# Nanobody design against an archaeal GIY-YIG domain-containing protein

The target is a GIY-YIG domain-containing protein from Archaea.

Target sequence, possibly a single domain: MELLEDKMRVWLESAKFVKAIPGVYVLYNRNKDVIYIGESNNLEETFTKYVETEFEGNECKQKTQSYQREFTNNPKERQIQLIEEFKKQSGKLPSCNTEIALETH

Starting nanobody, numbered sequentially: QVQLQESGGGLVQAGGSLRLSCAASGSITSDDVMGWYRQAPGKQREFVAISYEDIINYAGSVKGRFTISRDNAKNTVYLQMNSLEPEDTAVYYCNVEKRNEDYWGQGTQVTVSA

A model of the two together, with the target as the first chain:
């Protein structure tokens, strides 16, 4: 299930080249399951941190094999829309968008 | 389907200025992502500046010295480079992303002498 119109991109090959633009992103595991829907004010900064720190030690996100991204000036609002659409279609949140991901710090 | 040609590179003394141009062969709209990247010998290509709709971002090393701009009527993007330093020496590449596909120019050499 591909949530965005972007092509599926291989994390190890292209994550370090993502553009420095606000947007949303969808992370997929090896089985092409959606595991995380994220937002960023600068996708390049977020992905660089993920590459350099192995997803900041987040074992759930470390299962990422591929991704999609979409540019938007309203990344938080777009993320909420995507999470709601995924929940409507699949009956659950993505595995890495758990209650911990909803904490403010 | 989009061909890009950079121009305006050259040799300049430290503290000097250059203006790079990138002409696109096809129609460019505000929905297209336009940007500049650079590659110094022995290093990976690195981000310099990007423009998408009303969004403009710069690499930290060039912020305040470089300015990206675009002229959609001429299908051209510019990079004004001021206060150049020897560390800015690189081949500069124009990039356009249209419908999630990247297009790259051949590059133009910028050399900043001490």
């Amino acid at each position: 299930m591909e949530l965005l119109e972007d092509k599926m991109r291989v994390w190890l090959e292209s994550a370090k080249f993502v553009k420095a633009i606000p947007g949303v992103y969808v992370l997929y595991n090896r089985n092409k399951d959606v595991i995380y829907i994220g937002e960023s004010n600068n996708l390049e900064e977020t992905f660089t941190k993920y590459v350099e720190t192995e997803f900041e030690g987040n074992e759930c996100k470390q299962k990422t094999q591929s991704y999609q991204r979409e540019f938007t000036n309203n990344p938080k609002e777009r993320q909420i829309q995507l999470i709601e659409e995924f929940k409507k279609q699949s009956g659950k949140l993505p595995s890495c968008n758990t209650e911990i991901a909803l904490e403010t710090h | 389907q989009v061909q890009l040609q950079e121009s305006g590179g050259g040799l300049v003394q430290a503290g000097g200025s250059l203006r790079l141009s990138c002409a696109a062969s096809g129609s460019i709209t505000s929905d297209d992502v336009m940007g500049w990247y650079r590659q110094a010998p022995g290093k990976q290509r690195e981000f310099v500046a990007i423009s998408y709709e009303d969004i403009i971002n710069y690499a930290g090393s060039v912020k305040g010295r470089f300015t990206i701009s675009r002229d959609n009527a001429k299908n051209t993007v510019y990079l004004q480079m001021n206060s150049l330093e020897p560390e800015d020496t690189a081949v500069y590449y124009c990039n356009v992303e249209k419908r999630n596909e990247d297009y790259w120019g051949q590059g133009t050499q910028v050399t900043v002498s001490a």

All structures and binding outcomes here come from computational prediction, not measurement.

## CDR3 and its surroundings

What does V33W/N57E/E101V do in the first round? Binder V33 rests against target K19, I21 and F71, N57 hydrogen-bonds to the target's A20 backbone, and E101 pairs with target K7.

Result: The combination is predicted to weaken binding greatly. No reliable complex emerges, and the three replacements cannot be judged separately. The starting design remains the incumbent, the best so far, on which each round builds.

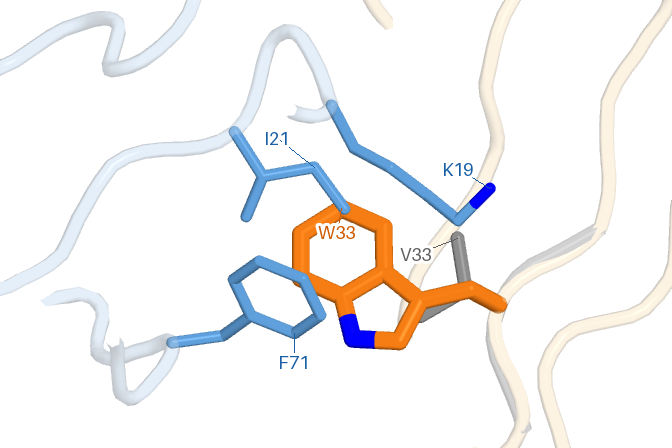
V33W beside target K19, I21 and F71, with the old side chain gray, the new orange and target residues blue. In every panel, a dashed line is a polar contact in that particular model; a bond that most other predictions lack is treated as absent in the text.

What about N100D/D102T? Binder N100 touches target D6 and hydrogen-bonds to R9 and R69, while D102 forms a salt bridge with target K19.

Result: This pair is far inferior by the score, and its placement is uncertain. Adding negative charge near target D6 while removing it beside K19 may be responsible.

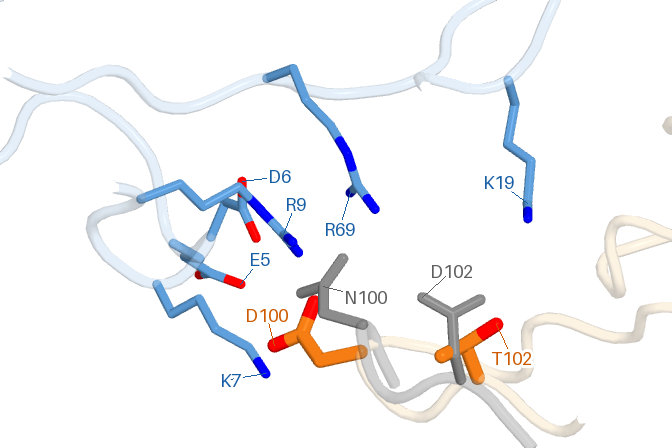
N100D/D102T with target D6, R9, K19 and R69.

How does V33T/N100G/D102E fare, changing those two positions along with the valine against target K19, I21 and F71?

Result: It is predicted to be damaging. Binder T33 keeps the valine's contacts and E102 still pairs with target K19, but G100 only grazes target K7 and R9. The asparagine's lost hydrogen bonds are a plausible cost.

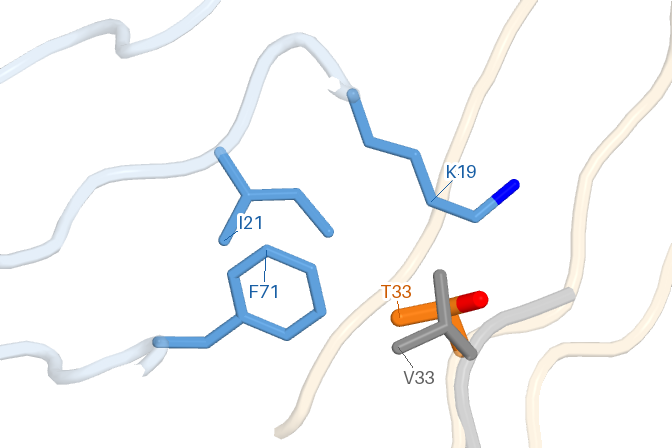
V33T with target K19, I21 and F71.

What happens with N100E alone, replacing the asparagine that meets target D6, R9 and R69?

Result: Binding is predicted to weaken. E100 loses the hydrogen bonds and lies against target D6, where like charges probably repel. A new hydrogen bond from binder Y52 to the target's F71 backbone does not compensate.

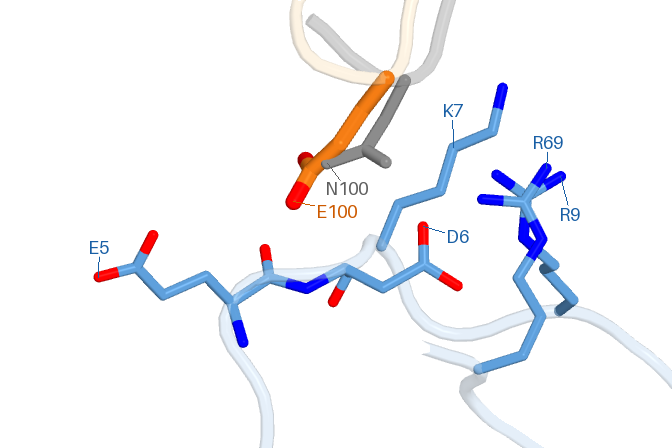
N100E with target D6, R9 and R69.

What does N95H do, given that binder N95 hydrogen-bonds to target K19?

Result: It is predicted to be severely damaging. Histidine touches K19 without the hydrogen bond, suggesting that this lysine needs a precisely placed acceptor. Binder I50 and N100 also lose their packing against target A20 and D6, respectively.

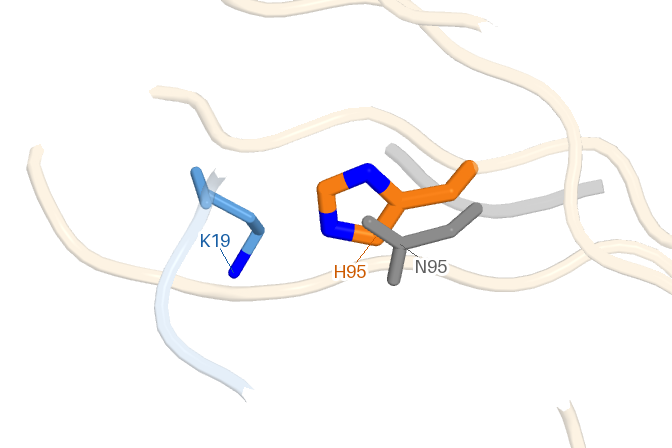
N95H with target K19.

## The CDR2 and CDR3 loops

What follows from Y52P/D54I? Binder Y52 lies against target I21 and F71, while D54 has no consistent partner.

Result: The pair is predicted to weaken binding sharply, and no dependable arrangement is found. Proline removes the aromatic ring and may distort CDR2, though the isoleucine could also contribute.

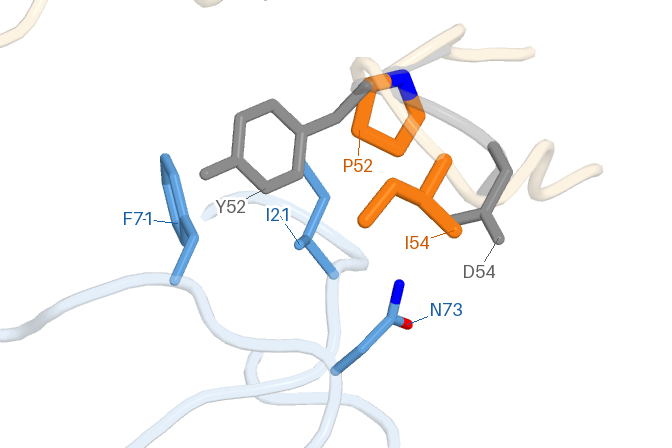
Y52P/D54I with target I21, F71 and N73.

And E101M, at the glutamate that pairs with target K7?

Result: This replacement is inferior by the score. Methionine finds no lasting contact, and binder I50 slips off target A20. The salt bridge appears useful, and an uncharged side chain cannot supply it.

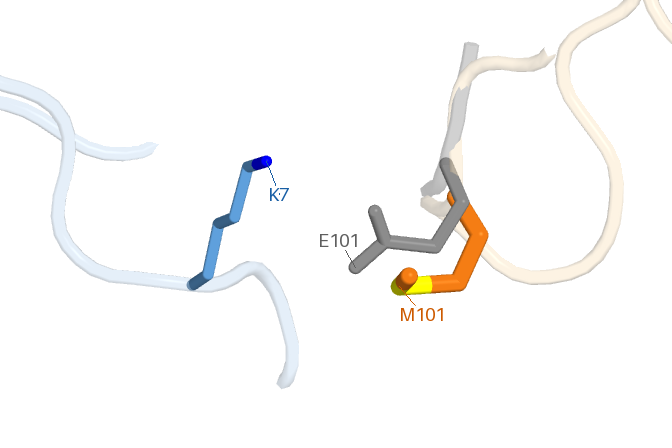
E101M with target K7.

How does Y52M/E53D/E97R compare? Binder Y52 meets target I21 and F71, E53 brushes target N73, and E97 touches target F71 while forming salt bridges with K19 and R69.

Result: It is far inferior by the score, with no trustworthy complex. Arginine probably faces repulsion from target K19 and R69, although this round does not isolate the charge reversal.

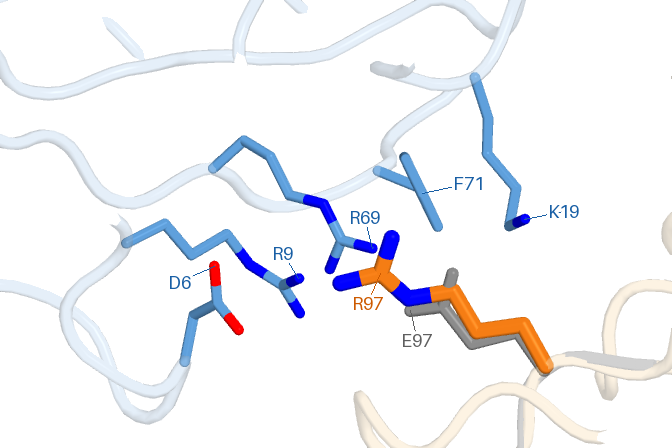
E97R with target R9, K19, R69 and F71.

What comes of E53Q/N100S? Binder E53 sits loosely by target N73, and N100 engages target D6, R9 and R69.

Result: The pair is predicted to strengthen binding and is carried forward. S100 touches and hydrogen-bonds to target D6, keeping its backbone bond to R9 but not the bond to R69. Q53 has no stable contact, and binder I50 loses target A20. A small hydroxyl group may suit D6, but either replacement could contribute.

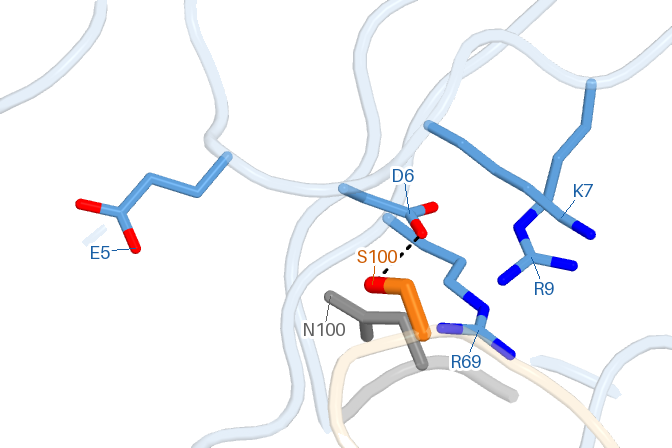
N100S with target D6, R9 and R69.

What does Y52T/N95W/D102F do to this incumbent? Binder Y52 covers target I21 and F71, while N95 and D102 both hold target K19.

Result: Predicted binding is much weaker, and the nanobody cannot be placed reliably. Likely costs include losing the ring at 52 and crowding K19 with bulky groups in place of its polar partners.

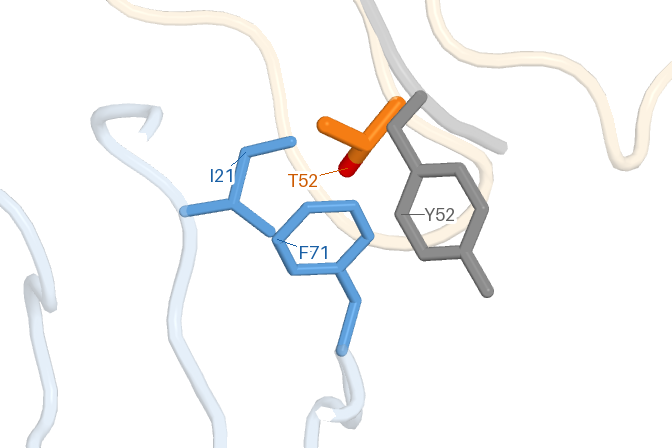
Y52T with target I21 and F71.

How about S100Y/D102Y, where binder S100 bonds to target D6 and R9, and D102 pairs with target K19?

Result: The two tyrosines are predicted to be highly damaging together. No convincing complex forms, perhaps because the rings fit poorly and a salt bridge is gone.

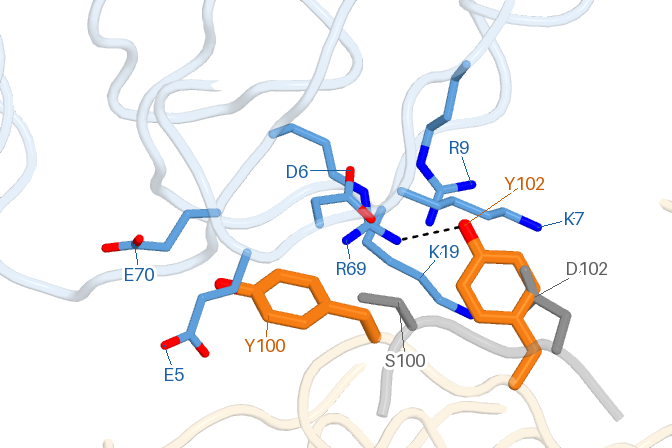
S100Y/D102Y with target D6, R9, K19 and R69.

## Around target I21 and F71

What does Y52W change, where the binder's tyrosine lies against target I21 and F71?

Result: Tryptophan is predicted to be advantageous and joins the incumbent. It keeps both contacts and reaches target T72, so the larger ring probably covers this patch more fully. Binder I50 regains target A20, and Q53 gains a hydrogen bond to target N73.

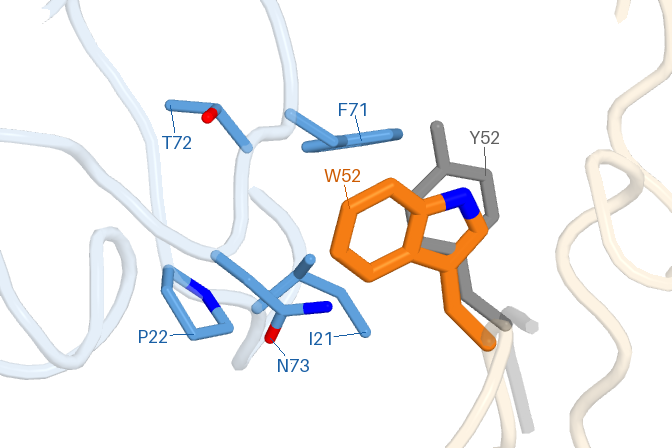
Y52W with target I21, F71, T72 and N73.

What is the effect of I50S? Binder I50 nestles against target K19, A20 and I21.

Result: Binding is predicted to weaken greatly. Serine only skims A20 and I21, probably leaving a gap in the nonpolar packing. Binder N57 now leans on target A20, while D54 loses a hydrogen bond it had to target N73.

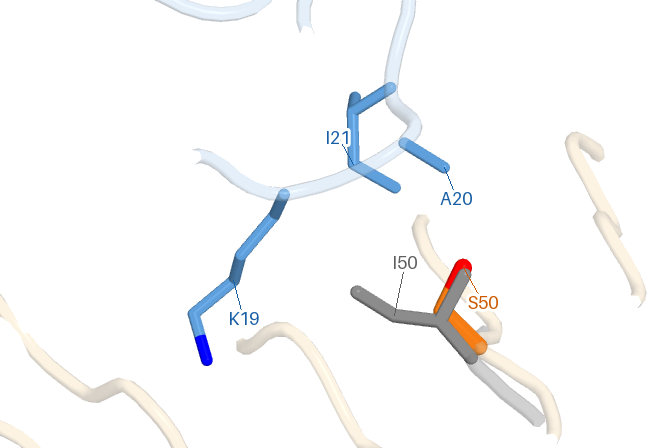
I50S with target K19, A20 and I21.

Where does W52F/Q53A/S100N lead? Binder W52 touches target I21, F71 and T72, Q53 bonds to target N73, and S100 to target D6 and R9.

Result: By the score, this variant is inferior. F52 keeps the same partners, but A53 scarcely reaches N73. N100 still touches D6 but hydrogen-bonds to target R69 instead. The altered hydrogen bonds or the smaller ring could explain the decline.

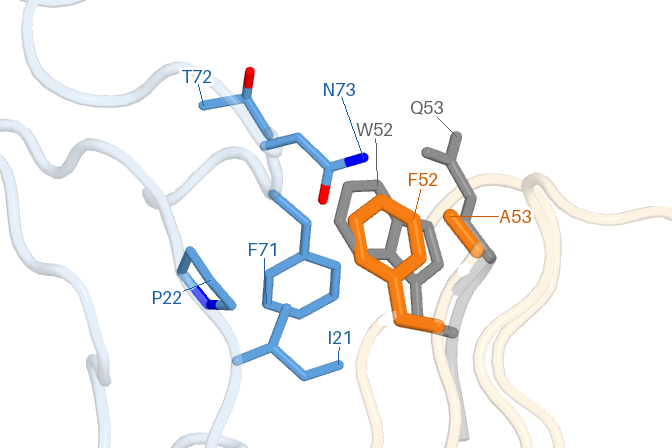
W52F/Q53A with target I21, F71, T72 and N73.

What about V33F/W52Y/S100N? In the incumbent, V33 touches target F71, W52 spans target I21, F71 and T72, and S100 bonds to target D6 and R9.

Result: The set is predicted to be very damaging. F33 meets target K19 and I21, Y52 keeps only F71, and the N100 backbone bonds to target K7. Binder I50 loses target I21, and Q53 and D54 lose their bonds to target N73. Binder R45, F47 and I55 newly touch target F17, E44 and F71, respectively. The nanobody seems to shift, possibly pushed by the bulk at 33.

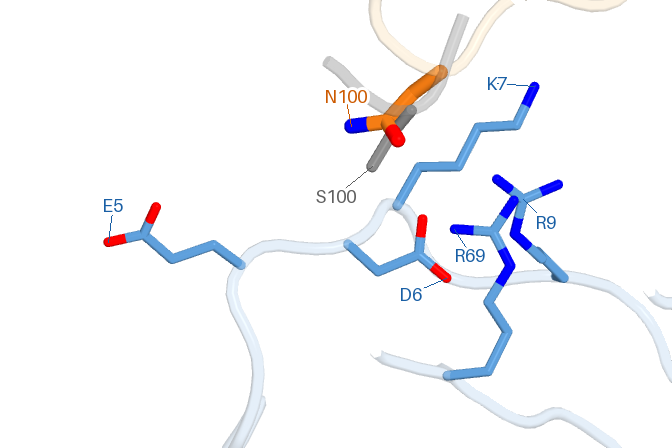
S100N with target D6, K7, R9 and R69.

How does V33A/D54T/I55V fare? Binder V33 touches target F71, D54 hydrogen-bonds to target N73, and I55 rests on target P22.

Result: It is superior by the score and becomes the incumbent. V55 keeps P22, while A33 only brushes target K19, I21 and F71, and T54 grazes N73. Binder E97 gains a salt bridge to target R9 and loses its packing against K19. Smaller side chains may let the loops settle, but the contacts do not clearly explain the gain.

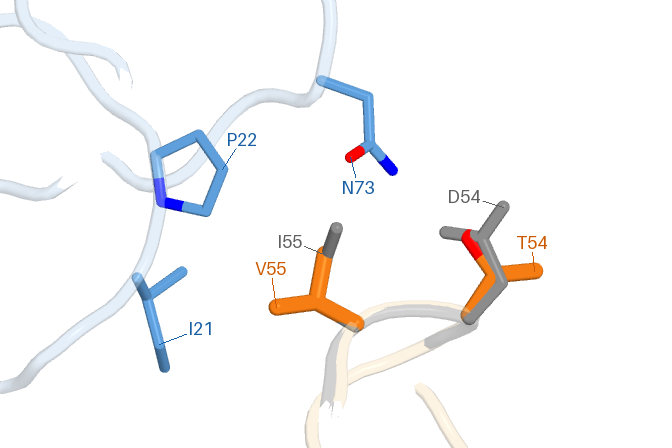
D54T/I55V with target I21, P22 and N73.

## Around target K19 and D6

What does N95Y/S100G/D102V do? Binder N95 and D102 engage target K19, while S100 bonds to target D6 and R9.

Result: It is predicted to weaken binding severely, leaving no credible placement. Replacing two polar partners of K19 is a likely cause, and glycine may also loosen the loop.

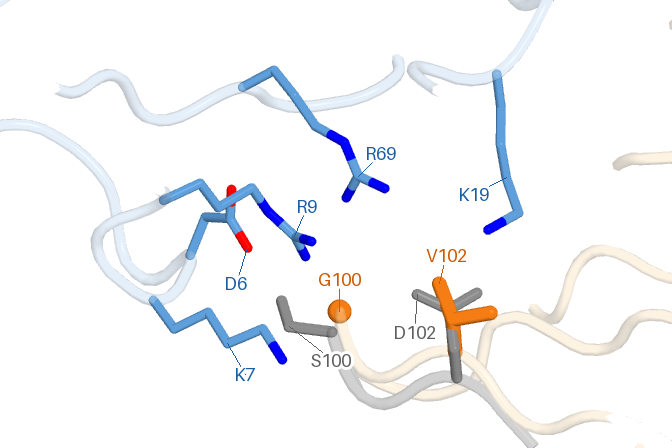
S100G/D102V with target D6, R9, K19 and R69.

## The whole interface

The best design comes from round 16 and carries V33A/Y52W/E53Q/D54T/I55V/N100S. It is far superior to the start by the score, with a confidently predicted interface.

Final sequence: QVQLQESGGGLVQAGGSLRLSCAASGSITSDDAMGWYRQAPGKQREFVAISWQTVINYAGSVKGRFTISRDNAKNTVYLQMNSLEPEDTAVYYCNVEKRSEDYWGQGTQVTVSA

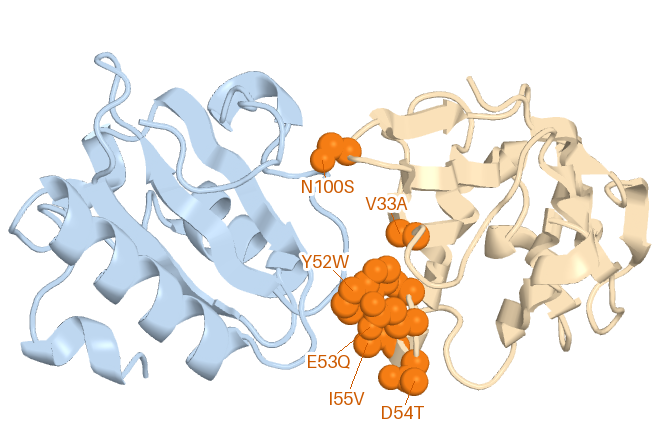
The final complex, with the target pale blue, the binder pale orange and side chains that differ from the start as orange spheres.

What does this target want from a binder? The predictions favor nonpolar cover over target A20, I21, P22 and F71. The binder supplies it with F47, isoleucine at 50, a large aromatic ring at 52 (tryptophan does best among those tried) and an aliphatic residue at 55. Nearby, binder Q53 and N57 hydrogen-bond to target N73 and the A20 backbone.

In CDR3, the predictions favor acidic residues at 97, 101 and 102, facing target K7, R9, K19 and R69, plus asparagine at 95 to hydrogen-bond with K19. Serine at 100 and alanine at 33 fit the best design, though neither is tested alone.

The predictions argue against a small polar residue at binder position 50, histidine at 95, negative charge at 100 and loss of the acid at 101. Bulky rings at 33, 95, 100 or 102, positive charge at 97 and loss of the ring at 52 also look unfavorable, but that evidence comes only from combined replacements.